The target is the bacterial transcription antitermination protein NusB: MSNNRSKARAAALQGLYQWQLTGQDVDTIDVGFIFQGTRGIDQAYFQELLQGVPQQQQALDECLGPFLDRPINEVDPVECTILRIGAFELLFRSDIPYRVVLNEAIELAKRFGAEHGHRYVNGILDKVARKVRAIEFQAQASRRRLQTQR

The starting design was a minibinder of 66 residues: MSKREFEKIKFYVLVTNDIIDYLEDKIRKASNSGSKKARRWKKLLKRLYRINDKYYRELLREFKRR

A model of the two together, with the target as the first chain:
């Protein structure tokens, strides 16, 4: 299911956008509307993102903060949510190549974000990736750790 | 309309409907005038109404085309 994770990221964006704006417990968000007409979604990965991003919010925001031009709560909600998803994958899914993380985040920003939002997302996540993935790539450990290999 | 444009319209209409419903209920239950949180929610609602109206009009235009 080659793009099932891409669908999971888009679904997670929908739920996390609501979570980010409302501050409600993510378990109280009605995700049924997200699945209307959607087939082939990676349900486990959707749940990992939907639950994991709020659980790790402080770590994600500390990771992103040095590269932001303003406080993260002042970033447009769609781009902010995309940045948090991307940071989550860079930090906690070392089995996903950083180029894949960046490309998926850029695609979400093109689909759902503001004009030029994908450039902003790319610029921030590229800097994050260079910091948090450089050691793994230099040690060549990240390639051997593709634990979700198909 | 392209499949991706429709996907974006559907995303915003559905998610803003749900958020608007949630926030309106929260503001109604707060009932007092003084909550800093209620003022923030009203400001967010104003933005969400604009977003919802924009994409809902795009959705209606698609159906009126028929």
């Amino acid at each position: 299911m080659s793009n099932n994770r891409s669908k999971a990221r888009a679904a997670a964006l929908q739920g996390l956008y609501q979570w980010q704006l409302t501050g409600q417990d993510v378990d109280t968000i009605d995700v049924g509307f997200i699945f209307q007409g959607t087939r082939g979604i990676d349900q486990a990965y959707f749940q990992e993102l939907l639950q994991g991003v709020p659980q790790q919010q402080q770590a994600l925001d500390e990771c992103l903060g040095p590269f932001l031009d303003r406080p993260i709560n002042e970033v447009d909600p769609v781009e902010c949510t995309i940045l948090r998803i991307g940071a989550f994958e860079l930090l906690f899914r070392s089995d996903i190549p950083y180029r894949v993380v960046l490309n998926e985040a850029i695609e979400l920003a093109k689909r759902f974000g503001a004009e030029h939002g994908h450039r902003y997302v790319n610029g921030i996540l590229d800097k994050v990736a260079r910091k948090v993935r450089a050691i793994e790539f230099q040690a060549q450990a990240s390639r051997r750790r593709l634990q979700t290999q198909r | 309309m392209s499949k991706r444009e429709f996907e974006k319209i559907k995303f915003y209409v559905l998610v803003t409907n749900d958020i608007i419903d949630y926030l309106e209920d929260k503001i109604r239950k707060a009932s007092n005038s003084g909550s800093k949180k209620a003022r923030r929610w009203k400001k967010l609602l104003k933005r969400l109404y604009r977003i919802n109206d924009k994409y809902y009009r795009e959705l209606l235009r698609e159906f009126k085309r028929r």

The site was largely helical, with a few loop residues at its edges. The binder's first helix made most of the contacts. At one end, its Arg4 and Glu7 formed salt bridges with the target's Glu107 and Arg111, while its Lys8, Phe11 and Tyr12 gathered around the target's Phe112. Farther along, binder Leu14 and Asp18 lay against target Phe33, and binder Val15, Ile19 and Tyr22 covered a stretch of the target from Tyr17 to Gln24. From the second helix, Leu44 reached the target's Leu21.

All structures and binding effects described here were computed, and none was measured. Each round made replacements in the reference, the best design so far, and was compared with it.

The first round changed arginine 4 to lysine, lysine 8 to arginine and tyrosine 22 to glutamate, and the variant ranked far worse. No reliable pose emerged, so only the old contacts offer clues. The two basic swaps kept their charge but altered reach and shape near the target's Glu107 and Phe112. Glutamate removed a ring that had rested on the target's Thr22 and Gln24. Any of the three could have been responsible.

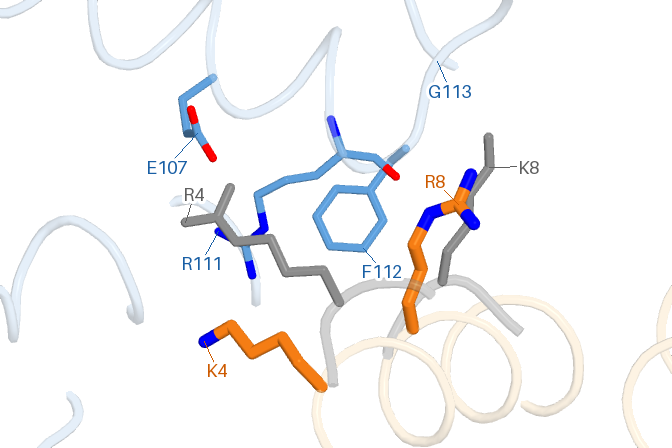
Arginine 4 to lysine and lysine 8 to arginine, overlaid on the earlier pose near target Glu107, Arg111 and Phe112, with old side chains gray, new ones orange and target residues blue. These views use one predicted model apiece and draw its polar contacts as dashes; some don't hold up in repeat predictions, and the text doesn't count them.

Phenylalanine 11 to tyrosine, together with aspartate 18 to isoleucine, underperformed heavily in silico. The binder's Phe11 had nestled among the target's Leu13, Gln14 and Phe112, where an added hydroxyl might lack room or a partner. Isoleucine put a branched hydrocarbon in place of a small polar group beside target Phe33. The complex could not be modelled with confidence.

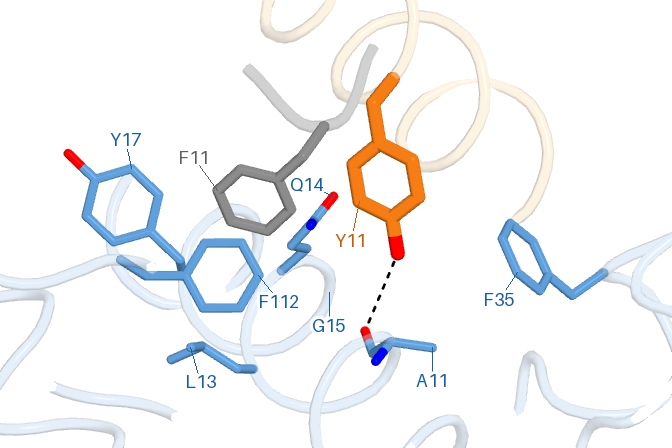
Phenylalanine 11 to tyrosine, beside target Leu13, Gln14, Tyr17 and Phe112.

With leucine 14 to glutamate and tyrosine 22 to phenylalanine, the design ranked worse, and its placement was uncertain. A charged group is probably a poorer neighbor than leucine for the face of the target's Phe33. Binder position 22 kept its ring but lost its hydroxyl, near the polar Thr22 and Gln24 of the target.

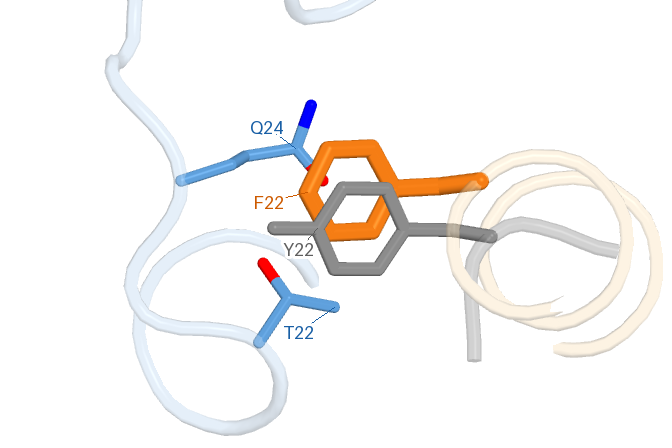
Tyrosine 22 to phenylalanine, next to target Thr22 and Gln24.

Round four paired arginine 4 to histidine with glutamate 7 to lysine and ranked worse. Both original residues had formed salt bridges. Histidine is shorter and mostly neutral, making it a weak partner for target Glu107, while lysine would bring positive charge toward target Arg111. This remains an inference, since no dependable pose was found.

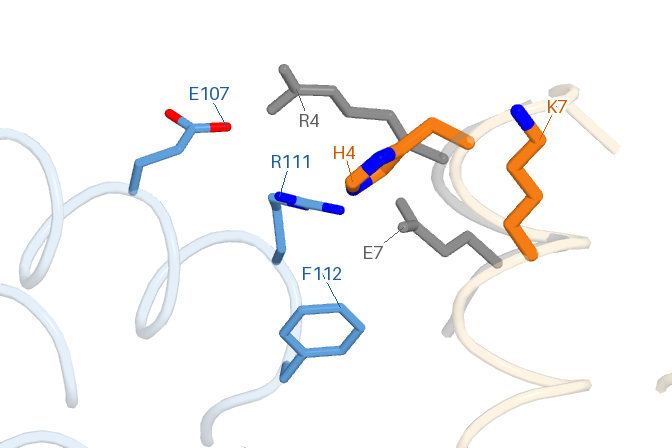
Arginine 4 to histidine and glutamate 7 to lysine, superimposed on the earlier pose by target Glu107, Arg111 and Phe112.

Next came lysine 8 to tryptophan, aspartate 18 to tryptophan and leucine 44 to isoleucine, which together underperformed the reference. The binder's Lys8 had leaned on target Phe112 and hydrogen-bonded to the backbone of Gly113. A rigid indole might not manage both, and a second one could crowd target Phe33. Isoleucine also reshaped the side chain that had met target Leu21. The binding mode was left unresolved.

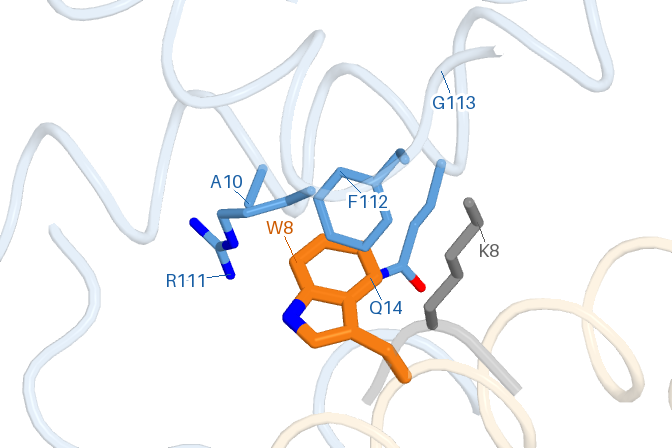
Lysine 8 to tryptophan, placed on the earlier pose near target Arg111, Phe112 and Gly113.

Arginine 4 to lysine, this time with lysine 10 to serine, ranked worse and gave no trustworthy pose. The binder's Lys10 had no lasting contact with the target, so suspicion falls on Arg4, whose flat guanidinium group may suit the target's Glu107 and Arg111 better than an amine does. However, serine also favors helices less than lysine.

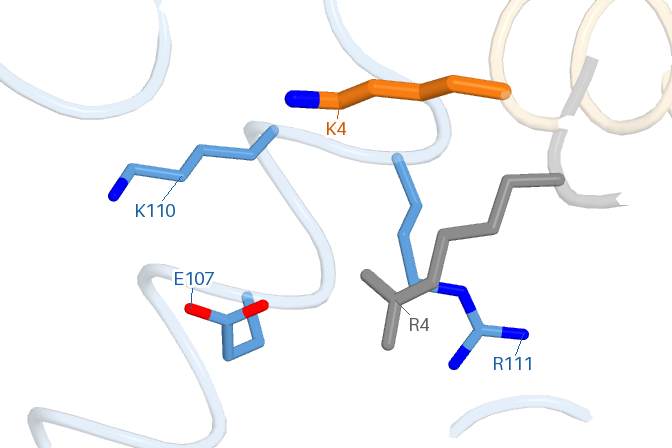
Arginine 4 to lysine, with target Glu107, Lys110 and Arg111.

The combination of lysine 8 to isoleucine and phenylalanine 11 to tyrosine ranked far worse. Isoleucine has no side-chain donor for the backbone of target Gly113, and tyrosine again added a polar tip near target Leu13. Both replacements bordered the target's Phe112, but without a settled pose their effects could not be separated.

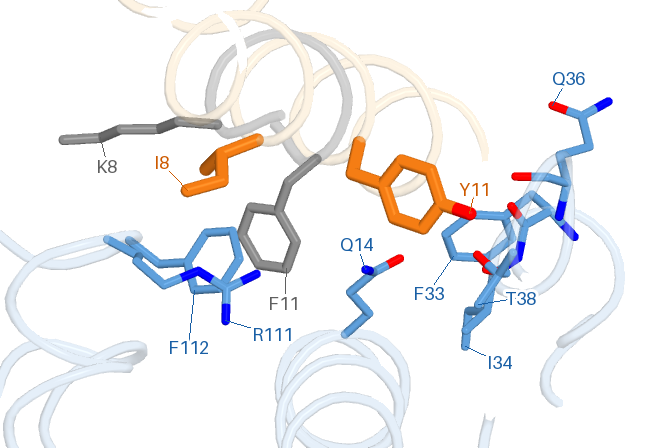
Lysine 8 to isoleucine and phenylalanine 11 to tyrosine, laid onto the earlier pose, with target Gln14, Phe33, Arg111 and Phe112.

In round eight, valine 15 to alanine and aspartate 18 to asparagine outperformed the reference by a wide margin in silico. Like the aspartate before it, the binder's Asn18 touched target Phe33, but it added hydrogen bonds to the target's Gln18 and the backbone of Asp30. An amide can donate hydrogen bonds, which a carboxylate cannot, and it removes a negative charge near Asp30. Binder Ala15 still met target Tyr17 and may have let the helix sit closer, although binder Ile19 lost touch with target Leu21. Both replacements were carried forward.

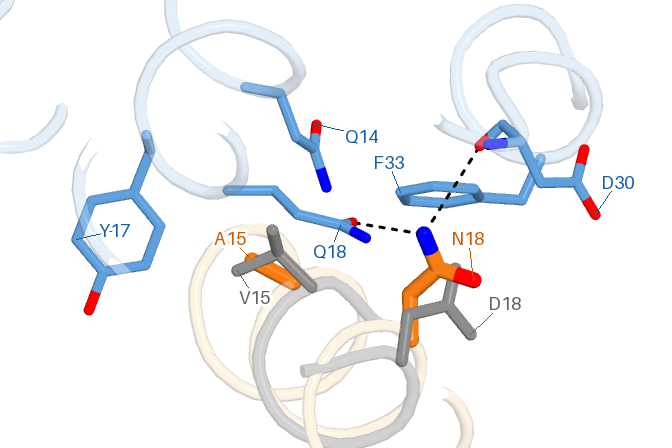
Valine 15 to alanine and aspartate 18 to asparagine, among target Tyr17, Gln18, Asp30 and Phe33.

Applied to this new reference, lysine 8 to arginine, phenylalanine 11 to leucine and asparagine 18 to leucine ranked far worse. Leucine at binder position 18 could make neither of the amide's hydrogen bonds. At position 11 it offered less surface than a ring that now touched the target's Leu13, Gln14, Tyr17 and Phe112. Arginine changed the group facing target Gly113, and no convincing arrangement of the complex resulted.

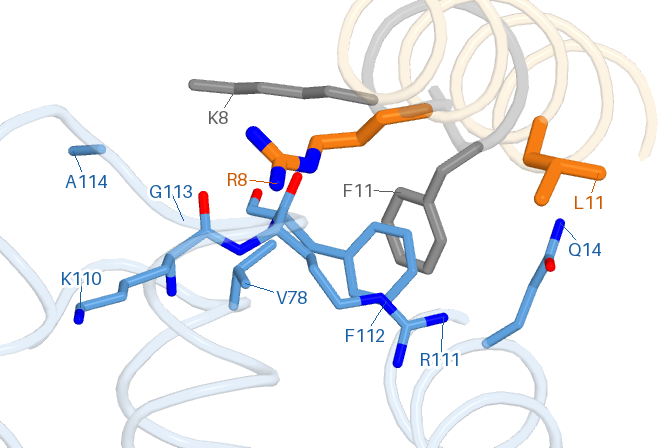
Lysine 8 to arginine and phenylalanine 11 to leucine, overlaid on the earlier pose around target Gln14, Phe112 and Gly113.

Arginine 4 to histidine plus phenylalanine 11 to tyrosine fell far below the reference in the ranking, with no clear pose. One replacement threatened the salt bridge to target Glu107, and the other the fit against target Leu13 and Phe112. Tyrosine at position 11 had now fared badly with three different partners, which suggests, without proving, that its hydroxyl was unwelcome.

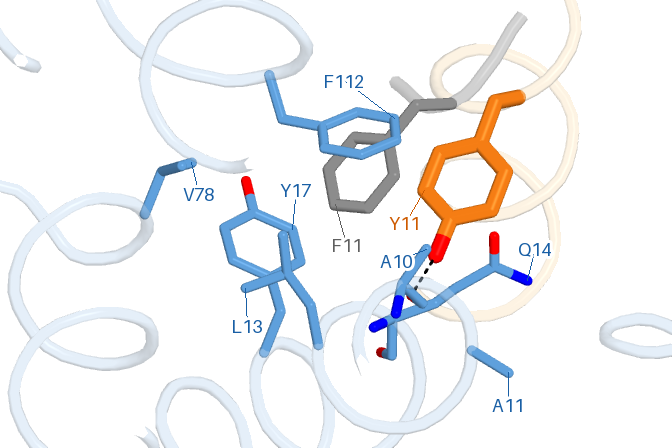
Phenylalanine 11 to tyrosine, surrounded by target Leu13, Gln14, Tyr17, Val78 and Phe112.

Round eleven combined phenylalanine 11 to methionine, leucine 14 to tryptophan and tyrosine 22 to lysine, and it underperformed badly in silico. Flexible chains took the place of two rings, one against target Phe112 and one against target Thr22 and Gln24, while extra bulk arrived at target Phe33. The pose was too uncertain to show which mattered.

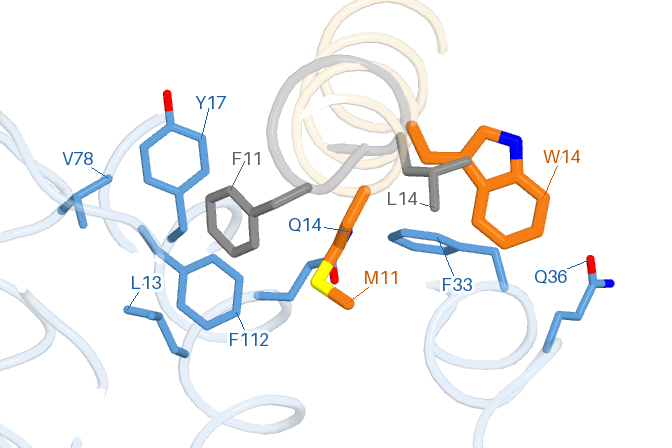
Phenylalanine 11 to methionine and leucine 14 to tryptophan, superimposed on the earlier pose near target Tyr17, Phe33 and Phe112.

Glutamate 24 to lysine, lysine 26 to glutamine and glycine 34 to serine ranked better, and all three entered the reference. None of these binder positions, two in the first helix and one in a loop, held a steady contact with the target before or after. The contacts therefore do not explain the gain, which might reflect the binder's own fold or charge distribution.

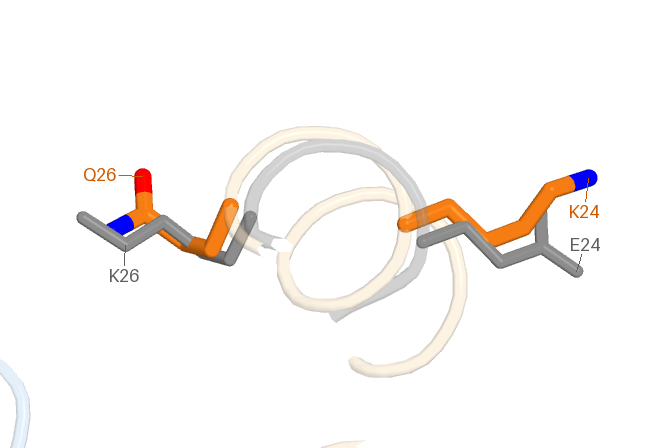
Glutamate 24 to lysine and lysine 26 to glutamine, with no target residue near enough to be drawn.

A variant carrying leucine 14 to tryptophan and asparagine 18 to tyrosine ranked far worse. The binder's Trp14 kept the contact with target Phe33 and extended to Gln36. Its Tyr18 lay against the target's Asp30 and Phe33, but both hydrogen bonds of the asparagine were gone. Added surface apparently did not make up for those polar contacts.

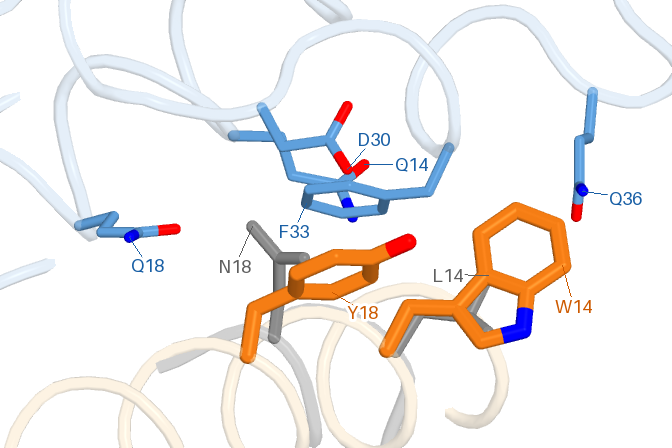
Leucine 14 to tryptophan and asparagine 18 to tyrosine, by target Gln18, Asp30, Phe33 and Gln36.

Leucine 14 to phenylalanine, accompanied by asparagine 52 to aspartate, also ranked far worse. The new ring touched only target Phe33, as leucine had, and the binder's Asn18 lost its bond to the backbone of target Asp30. The ring may have displaced its neighbor while gaining nothing. Binder position 52 stayed clear of the target, though its new charge could have acted indirectly.

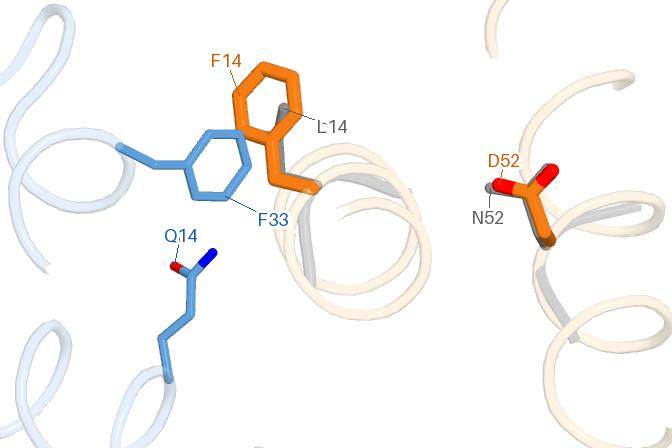
Leucine 14 to phenylalanine and asparagine 52 to aspartate, with target Gln14 and Phe33.

Round fifteen changed phenylalanine 11 to isoleucine, tyrosine 12 to phenylalanine and leucine 44 to methionine, and underperformed sharply in silico. The binder's Tyr12 had rested on target Val78 and hydrogen-bonded to the backbone of Phe112, a bond that phenylalanine's side chain cannot make. Isoleucine removed the neighboring ring, and methionine altered the partner for target Leu21. The prediction settled on no firm pose.

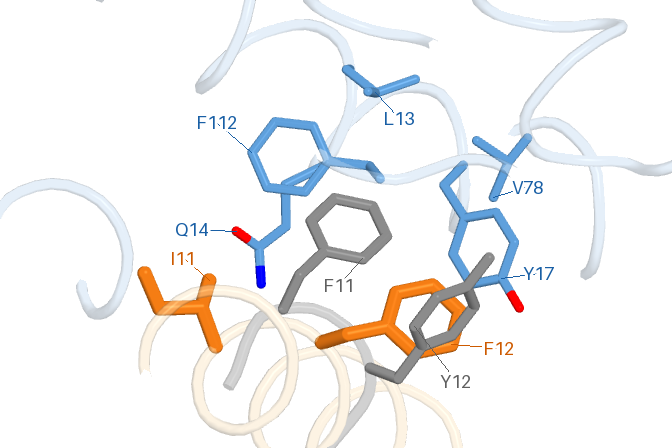
Phenylalanine 11 to isoleucine and tyrosine 12 to phenylalanine, placed on the earlier pose beside target Tyr17, Val78 and Phe112.

Leucine 14 to tyrosine, isoleucine 19 to methionine and aspartate 53 to arginine together outperformed the reference in silico and were kept. Where leucine had met only target Phe33, the binder's Tyr14 touched Asp30, Val31 and Phe33. It also hydrogen-bonded to the Asp30 side chain and to the backbones of Asp30 and Phe33. The longer Met19 reached the target's Leu21 and Thr22 as well as Tyr17 and Gln18, while Arg53 stayed off the interface.

Nearby, binder Ala15 gained a contact with target Gln18, and binder Leu23 with target Thr22. The binder's Asn18 gave up its bond to target Gln18 and its contact with Phe33, a cost that the additions seem to have outweighed.

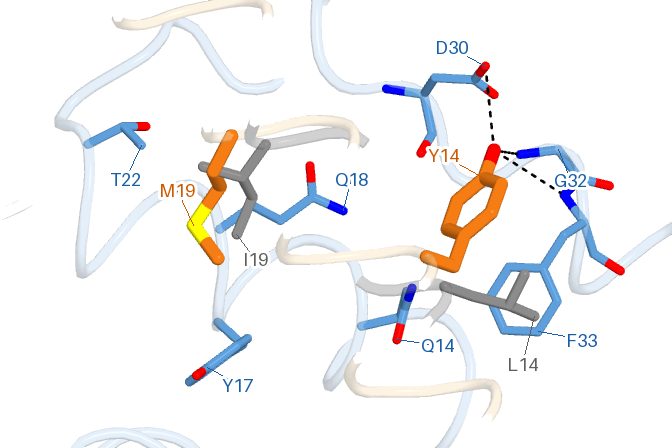
Leucine 14 to tyrosine and isoleucine 19 to methionine, against target Tyr17, Gln18, Thr22, Asp30 and Phe33.

Tyrosine 14 to phenylalanine, with arginine 40 to lysine and leucine 48 to alanine, ranked far worse. Without its hydroxyl, the binder's ring made no hydrogen bonds and lay against the target's Phe33 and Ile34. Binder Asn18 regained Phe33, but binder Ala15, Met19 and Leu23 lost their contacts with target Gln18, Tyr17 and Thr22, respectively. Position 40 had no steady contact, and Leu48 had only grazed target Leu21. The hydroxyl is the likeliest explanation, although shrinking Leu48 could also have loosened the binder's fold.

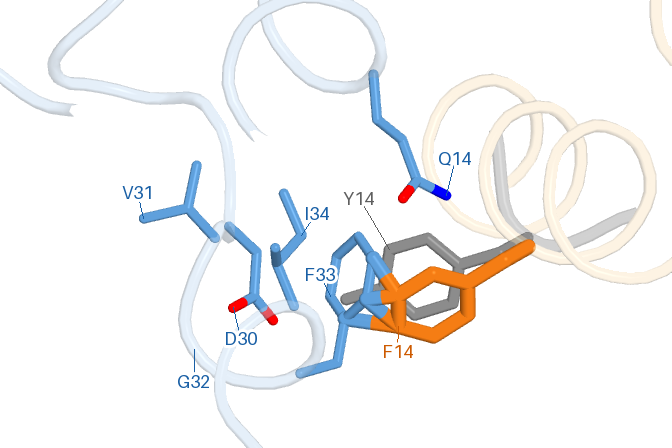
Tyrosine 14 to phenylalanine, near target Asp30, Val31, Phe33 and Ile34.

The best design came from round sixteen. It ranked far better than the start, had a confidently predicted interface, and carried the replacements from rounds eight, twelve and sixteen: MSKREFEKIKFYVYATNNMIDYLKDQIRKASNSSSKKARRWKKLLKRLYRINRKYYRELLREFKRR

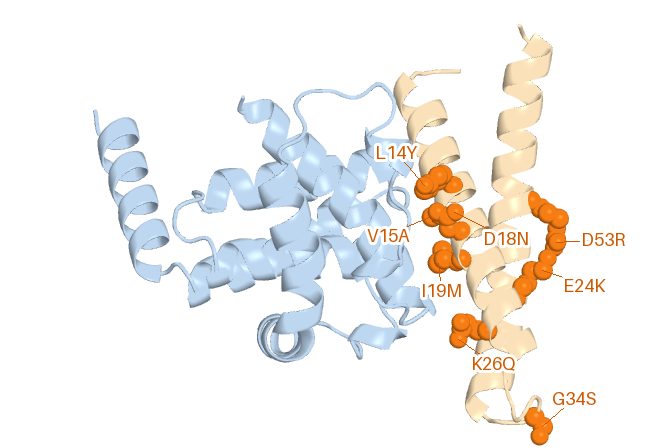
The final complex, with the target pale blue, the binder pale orange and side chains that differ from the start as orange spheres.

The predictions favor a binder whose first helix spans the site, though replacements always came in groups and each single preference is an inference. At one end, they favor Arg4 and Glu7 opposite the target's Glu107 and Arg111. Around the target's Phe112, they favor the plain aromatic ring of Phe11, with Lys8 and Tyr12 hydrogen-bonding to the target backbone. Every variant that altered these five residues ranked lower, even when the swap looked conservative.

Near the target's Asp30 and Phe33, they favor side chains that both fit and donate hydrogen bonds: tyrosine at binder position 14 and the small amide of asparagine at 18. Along the target's Tyr17 to Gln24, they favor a small residue at 15, a flexible hydrophobic methionine at 19 and tyrosine at 22, supported by leucines at 23 and 44. They argue against glutamate, phenylalanine or tryptophan at 14, bulky or purely hydrophobic residues at 18, and giving up a hydrogen bond merely to add surface.